Engineer: The target is a bacterial ferrochelatase, with this sequence: MVLPSTKRGLLLINLGTPDAPESGPVRRYLREFLNDPRVIDIHPVGRWFLLNLFILPFRPAKSAEAYRKVWTKEGSPLLVYSRELEAAVAERLKGDYEVALAMRYGNPSLPDAIAALKAKGVSEFTVLPLYPHEAASSASSSLARTYEVLAEGWDVPNVRAVPAFFDDAGFLDAFAAVARPVIDDARADHVLFSFHGLPERHMRKSDPTGQHCLASAGCCDVLGAANRHCYRAQCFDTARNLARRLALPEGGYTVSFQSRLGRTPWVKPYTDIVLPELAAKGVKRLAVMCPAFVADCLETLEEVGIRAKEQFVEAGGESLTLVPSLNAHPEWVDAVVRLVRASDGPPLTARAASLSEPREPASREPGAR

The starting minibinder is: GSDDKLFLLMSLMLALYPLKMRKRRRRKDDDDDDDDDEEEIDELLKKMIAKLYRMARFFDDDARDNFEVILDYFEYNR

Backbone model:
Amino acid sequence: MVLPSTKRGLLLINLGTPDAPESGPVRRYLREFLNDPRVIDIHPVGRWFLLNLFILPFRPAKSAEAYRKVWTKEGSPLLVYSRELEAAVAERLKGDYEVALAMRYGNPSLPDAIAALKAKGVSEFTVLPLYPHEAASSASSSLARTYEVLAEGWDVPNVRAVPAFFDDAGFLDAFAAVARPVIDDARADHVLFSFHGLPERHMRKSDPTGQHCLASAGCCDVLGAANRHCYRAQCFDTARNLARRLALPEGGYTVSFQSRLGRTPWVKPYTDIVLPELAAKGVKRLAVMCPAFVADCLETLEEVGIRAKEQFVEAGGESLTLVPSLNAHPEWVDAVVRLVRASDGPPLTARAASLSEPREPASREPGAR
Amino acid sequence: GSDDKLFLLMSLMLALYPLKMRKRRRRKDDDDDDDDDEEEIDELLKKMIAKLYRMARFFDDDARDNFEVILDYFEYNR
């Protein structure tokens, strides 16, 4: 006899995007994003003045211009691609999971996505932050917000979080499959792996030892116990694994970090410094991969696809080709489904049937006290 | 103390605000004769921000971190 099962929900969470490429919607998006203390980690009073007097009056117009360069007739690229991924994953998990997309900032919001899943009878949640690498400002912020929203309900459901997948074979294989034909068609003589940067301060705050991250030049050469959760070490590990899959020669690729701001130290080396250095070294046809981003967005399409390309060519390069992100590629869909199911326990009905069978006794254990 | 340094930072940000507003108004006018003025204001902002980074080096760690994050965003949005 098959017992009724509880309904399971899957939340796919990405960063977010404004509702439109205009100053007003961009201002609303930036207000939510930059008010996150995991993003701007300063005294709340100082953050309020910084945002309301110096950022939000001015920056939305400039950001809106950047968004207009990459906006499609279907809307924001991040939203379009995230919806395609949501639909493909939902089809593969049909009958097993109710799937919803949420954005950490902007729409579709986490409260609305959770409410929609609850309206479908979901009583258990699996959460997949669509960030391969661990950072307080990304995966942790998304998880924290999800827990806050779920804690507001009368009943608080069981929640399973899919861990960072920077080293997952399916993720890496999918990205290599996307990149291979692009690199070959471009006849690239070098590959740049450009990851989103973080302030060095954020790296140190996340180091449980307090003594390893950024302490030496070789701190990210090998992924081990001391640096397992270090964003920079994870990015270098992803790059080495992709380079192996792509059969890149020694010296055939570079790792850098984009999107830095201001004059305080961010995680090095910097993409905007590396680009002219590569051109000066004689790199002509550069392919850029952005493995921190599973979907194309402002930081890939505008920052790399437009601005980095201009900078590299102006510095003496011949071409820069942006490798597409995973978006909704079929191999990436397969990997997401597998990551979700790897986080599963057996269904409650199967678990109840399993409990009716005798368990193997721990008969060889001595009388441990 | 660190409260005094935060108060100083907010006071200096308010002193920089008129230059930021002047730069914004000139950009909105679309007059072609103001390009040199906008560059001059930008250079003044750049120099003042550089001095503020140097001053932050004398603050304790908590005040310095807050000050530098604010300056990073001010530089970026210059």
């Amino acid at each position: 006899m098959v017992l009724p099962s509880t309904k399971r929900g899957l939340l796919l969470i990405n960063l977010g995007t404004p509702d439109a490429p205009e100053s007003g919607p961009v201002r609303r998006y930036l207000r939510e994003f930059l008010n996150d203390p995991r993003v701007i980690d300063i005294h709340p009073v100082g953050r309020w003045f910084l945002l309301n007097l110096f950022i939000l009056p001015f920056r939305p117009a400039k950001s809106a211009e950047a968004y207009r360069k990459v906006w499609t007739k279907e809307g924001s690229p991040l939203l379009v691609y995230s919806r395609e991924l949501e639909a493909a994953v939902a089809e593969r998990l049909k009958g097993d999971y109710e799937v919803a997309l949420a954005m950490r900032y902007g729409n579709p919001s986490l409260p609305d996505a959770i409410a929609a899943l609850k309206a479908k009878g979901v009583s258990e949640f699996t959460v997949l932050p669509l960030y391969p690498h661990e950072a307080a400002s990304s995966a942790s912020s998304s998880l924290a917000r999800t827990y806050e929203v779920l804690a507001e309900g009368w009943d608080v459901p069981n929640v399973r979080a899919v861990p960072a997948f920077f080293d997952d074979a399916g993720f890496l294989d999918a990205f290599a499959a996307v990149a291979r034909p692009v690199i070959d068609d471009a006849r690239a003589d070098h590959v740049l792996f450009s990851f989103h940067g973080l302030p060095e301060r954020h790296m140190r705050k996340s180091d449980p030892t307090g003594q390893h991250c950024l302490a030496s030049a070789g701190c990210c050469d090998v992924l081990g116990a001391a640096n397992r959760h270090c964003y920079r070490a994870q990015c270098f590990d992803t790059a080495r694994n992709l380079a192996r899959r792509l059969a890149l020669p020694e010296g055939g690729y570079t790792v850098s970090f984009q999107s830095r701001l201001g004059r305080t130290p961010w995680v090095k080396p910097y993409t905007d410094i590396v680009l002219p250095e590569l051109a000066a070294k004689g790199v002509k046809r550069l392919a850029v991969m952005c493995p921190a981003f599973v979907a194309d967005c402002l930081e890939t399409l505008e920052e790399v696809g437009i601005r980095a390309k201009e900078q590299f060519v102006e510095a003496g390069g011949e071409s820069l080709t942006l490798v597409p992100s995973l978006n909704a590629h079929p191999e990436w869909v397969d990997a997401v489904v597998r990551l979700v199911r790897a986080s599963d326990g057996p269904p409650l009905t199967a678990r109840a049937a399993s409990l009716s069978e005798p368990r193997e006794p721990a008969s060889r254990e001595p009388g441990a006290r | 103390g660190s409260d005094d340094k935060l108060f100083l930072l907010m006071s200096l940000m308010l002193a920089l605000y008129p230059l930021k507003m002047r730069k914004r108004r000139r950009r909105k006018d679309d007059d072609d004769d103001d390009d040199d003025d906008e560059e001059e204001i930008d250079e003044l902002l750049k120099k003042m921000i550089a001095k503020l980074y140097r001053m932050a080096r004398f603050f304790d760690d908590d005040a310095r971190d807050n000050f530098e994050v604010i300056l990073d965003y001010f530089e970026y949005n210059r």

Where do they meet?

Analyst: Binder helix 1 lies against the target's F49, L53, F54 and F58. Helix 3 covers a hydrophobic patch around I40, I42, L50 and I55, and reaches R59 and the L261–T264 loop, which helix 2 also touches. All structures and binding effects here are computed, not measured. Each variant is compared with the template, the best design so far.

Engineer: Would D37E with F74V mature affinity?

Analyst: Yes, predicted affinity improves, and this becomes the template. On helix 3, V74 rests against the target's F54 as F74 did, so that contact needs no aromatic ring. Position 37, on helix 2, stays clear of the target, and binder E75 loses touch with G262. The contacts don't explain the gain.

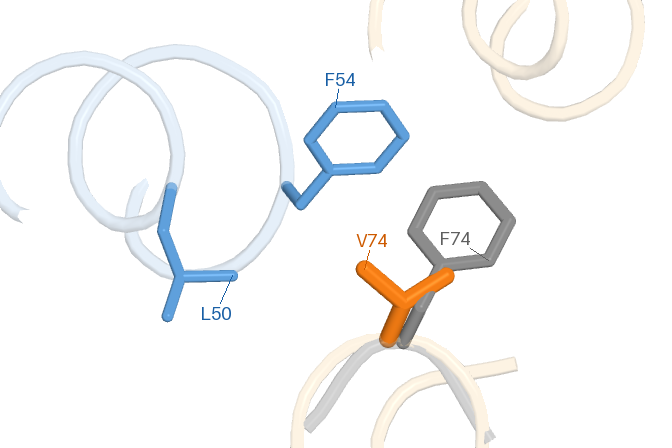
F74V beside the target's L50 and F54, with the old side chain gray, the new one orange and target residues blue. Throughout, dashed lines are the polar contacts of just the one model drawn; the description keeps to bonds found in a majority of the models.

Engineer: Is the D32E, D42T variant a stronger binder?

Analyst: No, it's predicted to be much weaker, and both edits are dropped. Neither helix 2 aspartate has a lasting target contact, and the variant cannot be placed reliably. Threonine's branched side chain might unsettle the helix, but that is a guess.

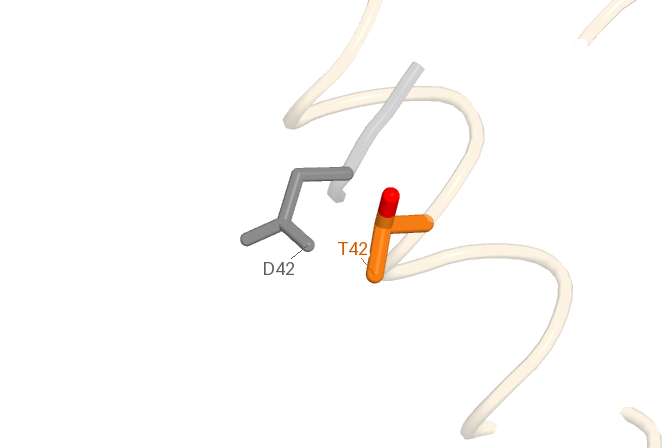
D42T, with the variant laid onto the earlier pose and no target residue near enough to draw.

Engineer: How do P18H and A50D compare with the template?

Analyst: They probably outperform it, and both are kept. On helix 2, A50 only grazes the target's R263, whereas D50 forms a salt bridge with it. Position 18 has no stable contact either way, though removing proline may steady helix 1. Either edit could outweigh the losses, which include binder M10's contact with F49 and Y53's hydrogen bond to the R263 backbone.

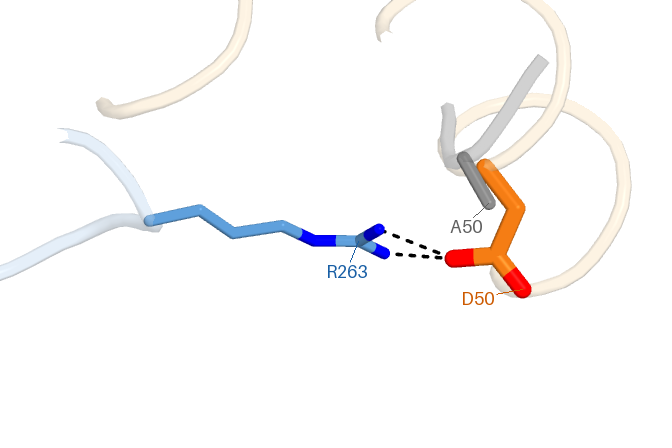
A50D beside the target's R263.

Engineer: Do M13L and Y17F mature affinity?

Analyst: No, computed affinity stays flat, so the template stands. On helix 1, L13 meets the target's F54 as methionine did, while F17 keeps F54 and trades L53 for F58. The pose shifts: binder L14 and H18 engage as L16 and K20 let go. This looks like an even exchange on a greasy surface.

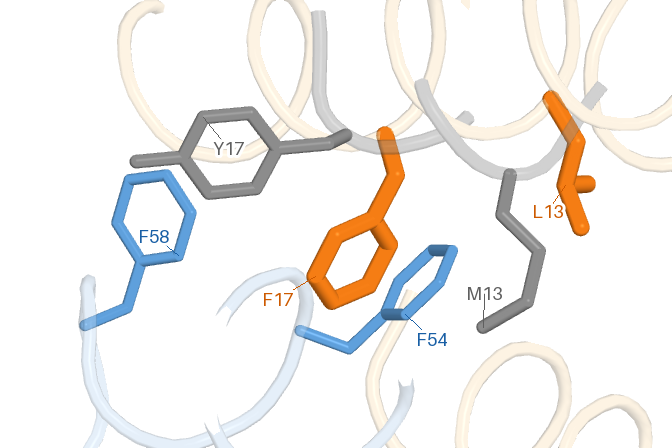
Y17F and M13L near the target's F54 and F58, with the old binder laid onto the new pose.

Engineer: Does Y53F with E75P bind more strongly?

Analyst: No, it's predicted to bind far more weakly, and neither edit stays. Both positions lose the target's R263, and the salt bridges from E75 and D50 disappear. Binder Y76 also leaves R59 and L261. Proline removes a charge and may distort helix 3, though the missing tyrosine hydroxyl could matter too. New helix 1 contacts evidently don't compensate.

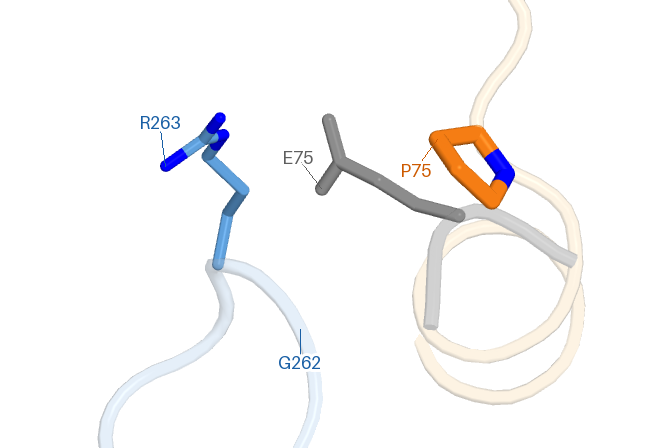
E75P beside the target's G262 and R263.

Engineer: How do you evaluate I70L with D72Q?

Analyst: It probably falls far below the template, which stays. L70 keeps isoleucine's contacts with the target's I42 and L50. D72 hydrogen-bonds to T264 and to the backbone of R263 and T264. The longer, neutral Q72 still bonds to T264 and reaches W266, but loses the backbone bonds. That suggests the loop suits a short carboxylate, although I70L may share the cost.

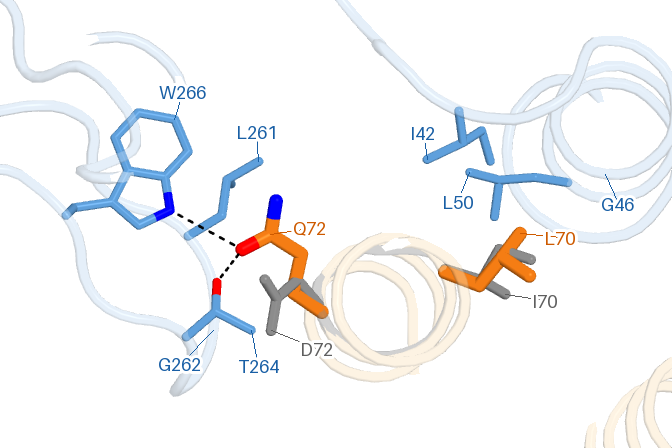
D72Q and I70L among the target's I42, L50, G262, T264 and W266.

Engineer: Would D72N with Y73W count as affinity-maturing?

Analyst: No, it erodes predicted affinity and is set aside. N72 keeps most of aspartate's contacts but loses the charge and the bond to the target's T264 backbone. W73 occupies tyrosine's pocket of I40, L50, I55 and L261, and adds L34. A looser hold on the loop or a crowded pocket could be responsible.

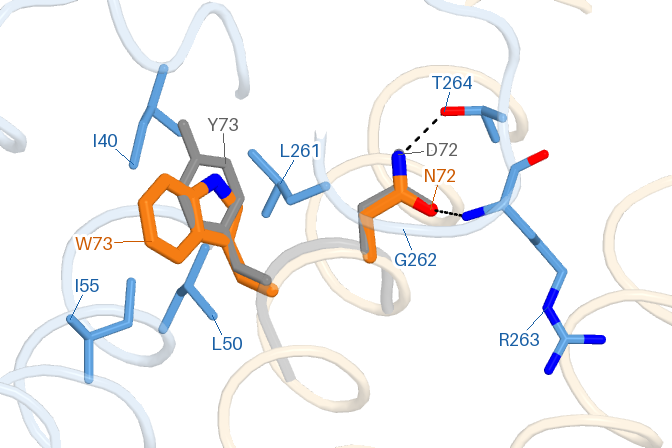
Y73W and D72N near the target's I40, L50, I55 and L261–T264 loop.

Engineer: Is the M13L, N77E variant a stronger binder?

Analyst: Yes, it's predicted to be stronger, and it becomes the template. N77 simply lies against the target's R59. E77 adds a salt bridge there, and its backbone hydrogen-bonds to K62. L13 retains F54, binder L14 gains L53 and F54, and Y17 bonds to the F54 backbone, while L16 and K20 withdraw from that residue. M13L brought no gain alongside Y17F, which points toward the new charge pair without isolating it.

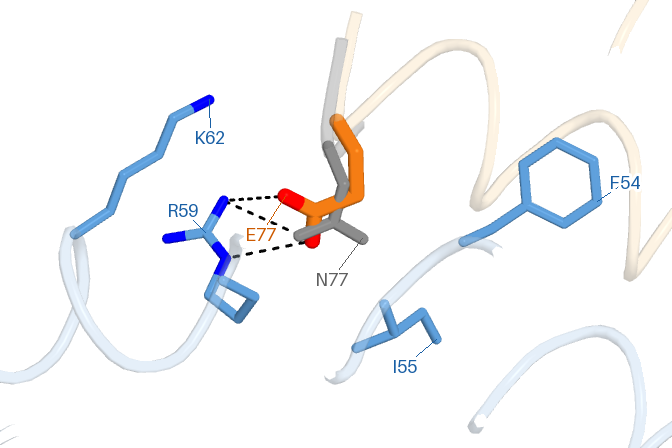
N77E near the target's F54, I55, R59 and K62.

Engineer: How does L14W with I70R measure up?

Analyst: It probably underperforms the template by a wide margin and is discarded. No dependable pose emerges, so the new contacts are unknown. In the template, L14 sits on the target's L53 and F54, and I70 on I42, G46 and L50. Tryptophan may be too bulky, and arginine would bring charge into a hydrophobic patch.

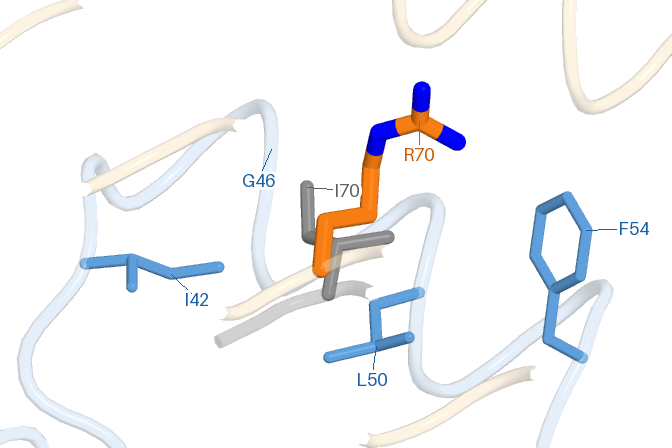
I70R with the target's I42, G46, L50 and F54.

Engineer: Does N66M with Y76S mature affinity?

Analyst: No, modelled affinity is about level, so nothing carries forward. On helix 3, M66 keeps the target's I42 and exchanges asparagine's hydrogen bond to the H43 backbone for contact with G46. S76 gives up R59, keeps L261 and bonds to the G262 backbone. Binder I70 and Y73 gain F54 while losing other hydrophobic partners, so the changes may cancel.

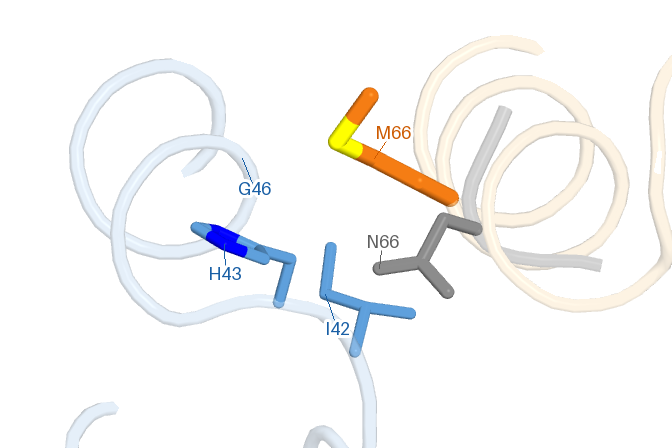
N66M beside the target's I42, H43 and G46.

Engineer: Is V69A with Y76S a stronger binder?

Analyst: No, it's expected to be weaker, and the template is unchanged. A69 still touches the target's I42, but binder N66 and I70 no longer do. S76 again bonds to G262, now without R59 or L261. Since Y76S was tolerated with N66M, the smaller alanine may leave I42 poorly covered, or M66 may have been compensating for serine.

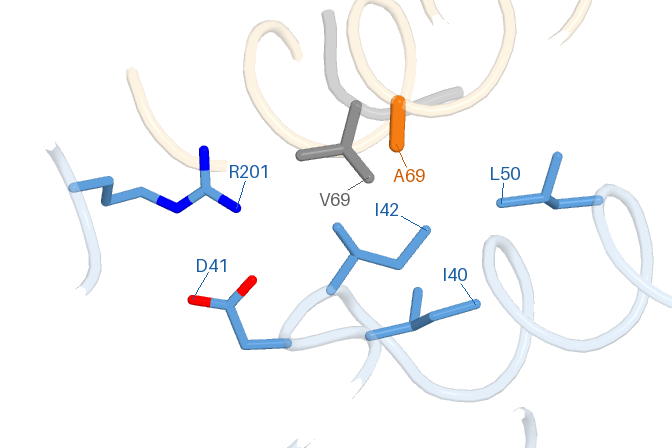
V69A near the target's I40, D41, I42, L50 and R201.

Engineer: How do D30G and R54E fare against the template?

Analyst: They probably match it, and aren't kept. Binder position 30, in a loop, and position 54, on helix 2, have no persistent target contact before or after, which fits an unchanged outcome.

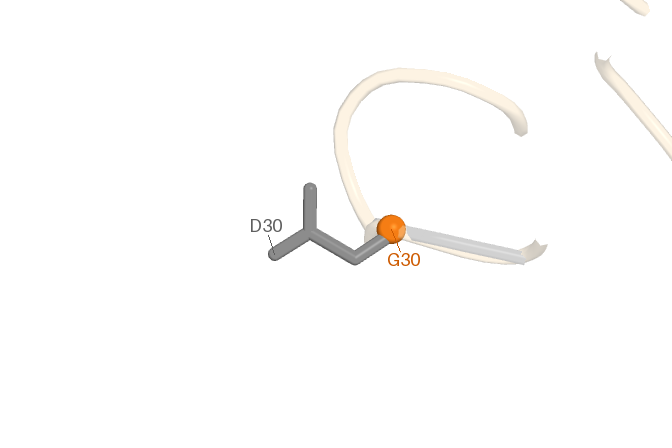
D30G, with no target residue near enough to draw.

Engineer: Would K20L with N66M mature affinity?

Analyst: No, predicted affinity drops sharply, and both edits are left behind. L20 reaches the target's F54 and F58, which K20 doesn't hold in this template. M66 touches I42, H43 and G46 but lacks the H43 hydrogen bond. The pose shifts, costing binder Y17 its F54 backbone bond and F58 contact, and H18 its contact with P57. N66M was tolerated with Y76S, so leucine may be pulling helix 1 out of place, though neither edit appears alone.

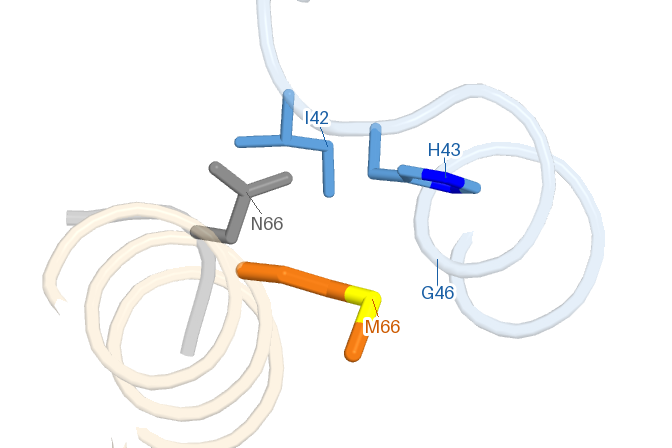
N66M with the target's I42, H43 and G46.

Engineer: Which design is best overall?

Analyst: The one carrying M13L, P18H, D37E, A50D, F74V and N77E. It is predicted to bind far better than the start, with a confidently modelled interface: GSDDKLFLLMSLLLALYHLKMRKRRRRKDDDDDDDDEEEEIDELLKKMIDKLYRMARFFDDDARDNFEVILDYVEYER

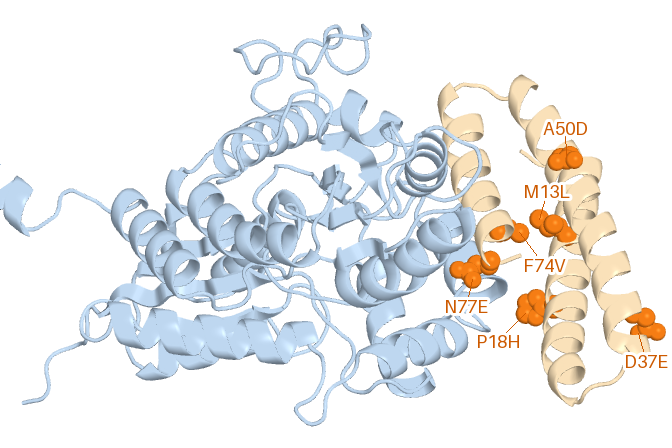
The final complex, with the target pale blue, the binder pale orange and side chains that differ from the start as orange spheres.

Engineer: So what does this target want from a binder?

Analyst: The predictions favor a hydrophobic center bordered by acids. Binder L13, L14, Y17, H18, M21 and V74 cover the target's L53, F54, P57 and F58. V69, I70 and Y73 cover the patch around I42 and L50, with aliphatic side chains at 69 and 70 and tyrosine at 73. At the edge, D50 and E75 pair with R263, E77 pairs with R59, and the short D72 holds the backbone of R263 and T264.

Positions 66 and 76 tolerate change in one combination, but not in others. Because the edits come in pairs, individual blame is uncertain. Still, the predictions argue against proline at 75, amides at 72, arginine at 70, tryptophan at 14 or 73, alanine at 69, and added hydrophobic contact that displaces helix 1.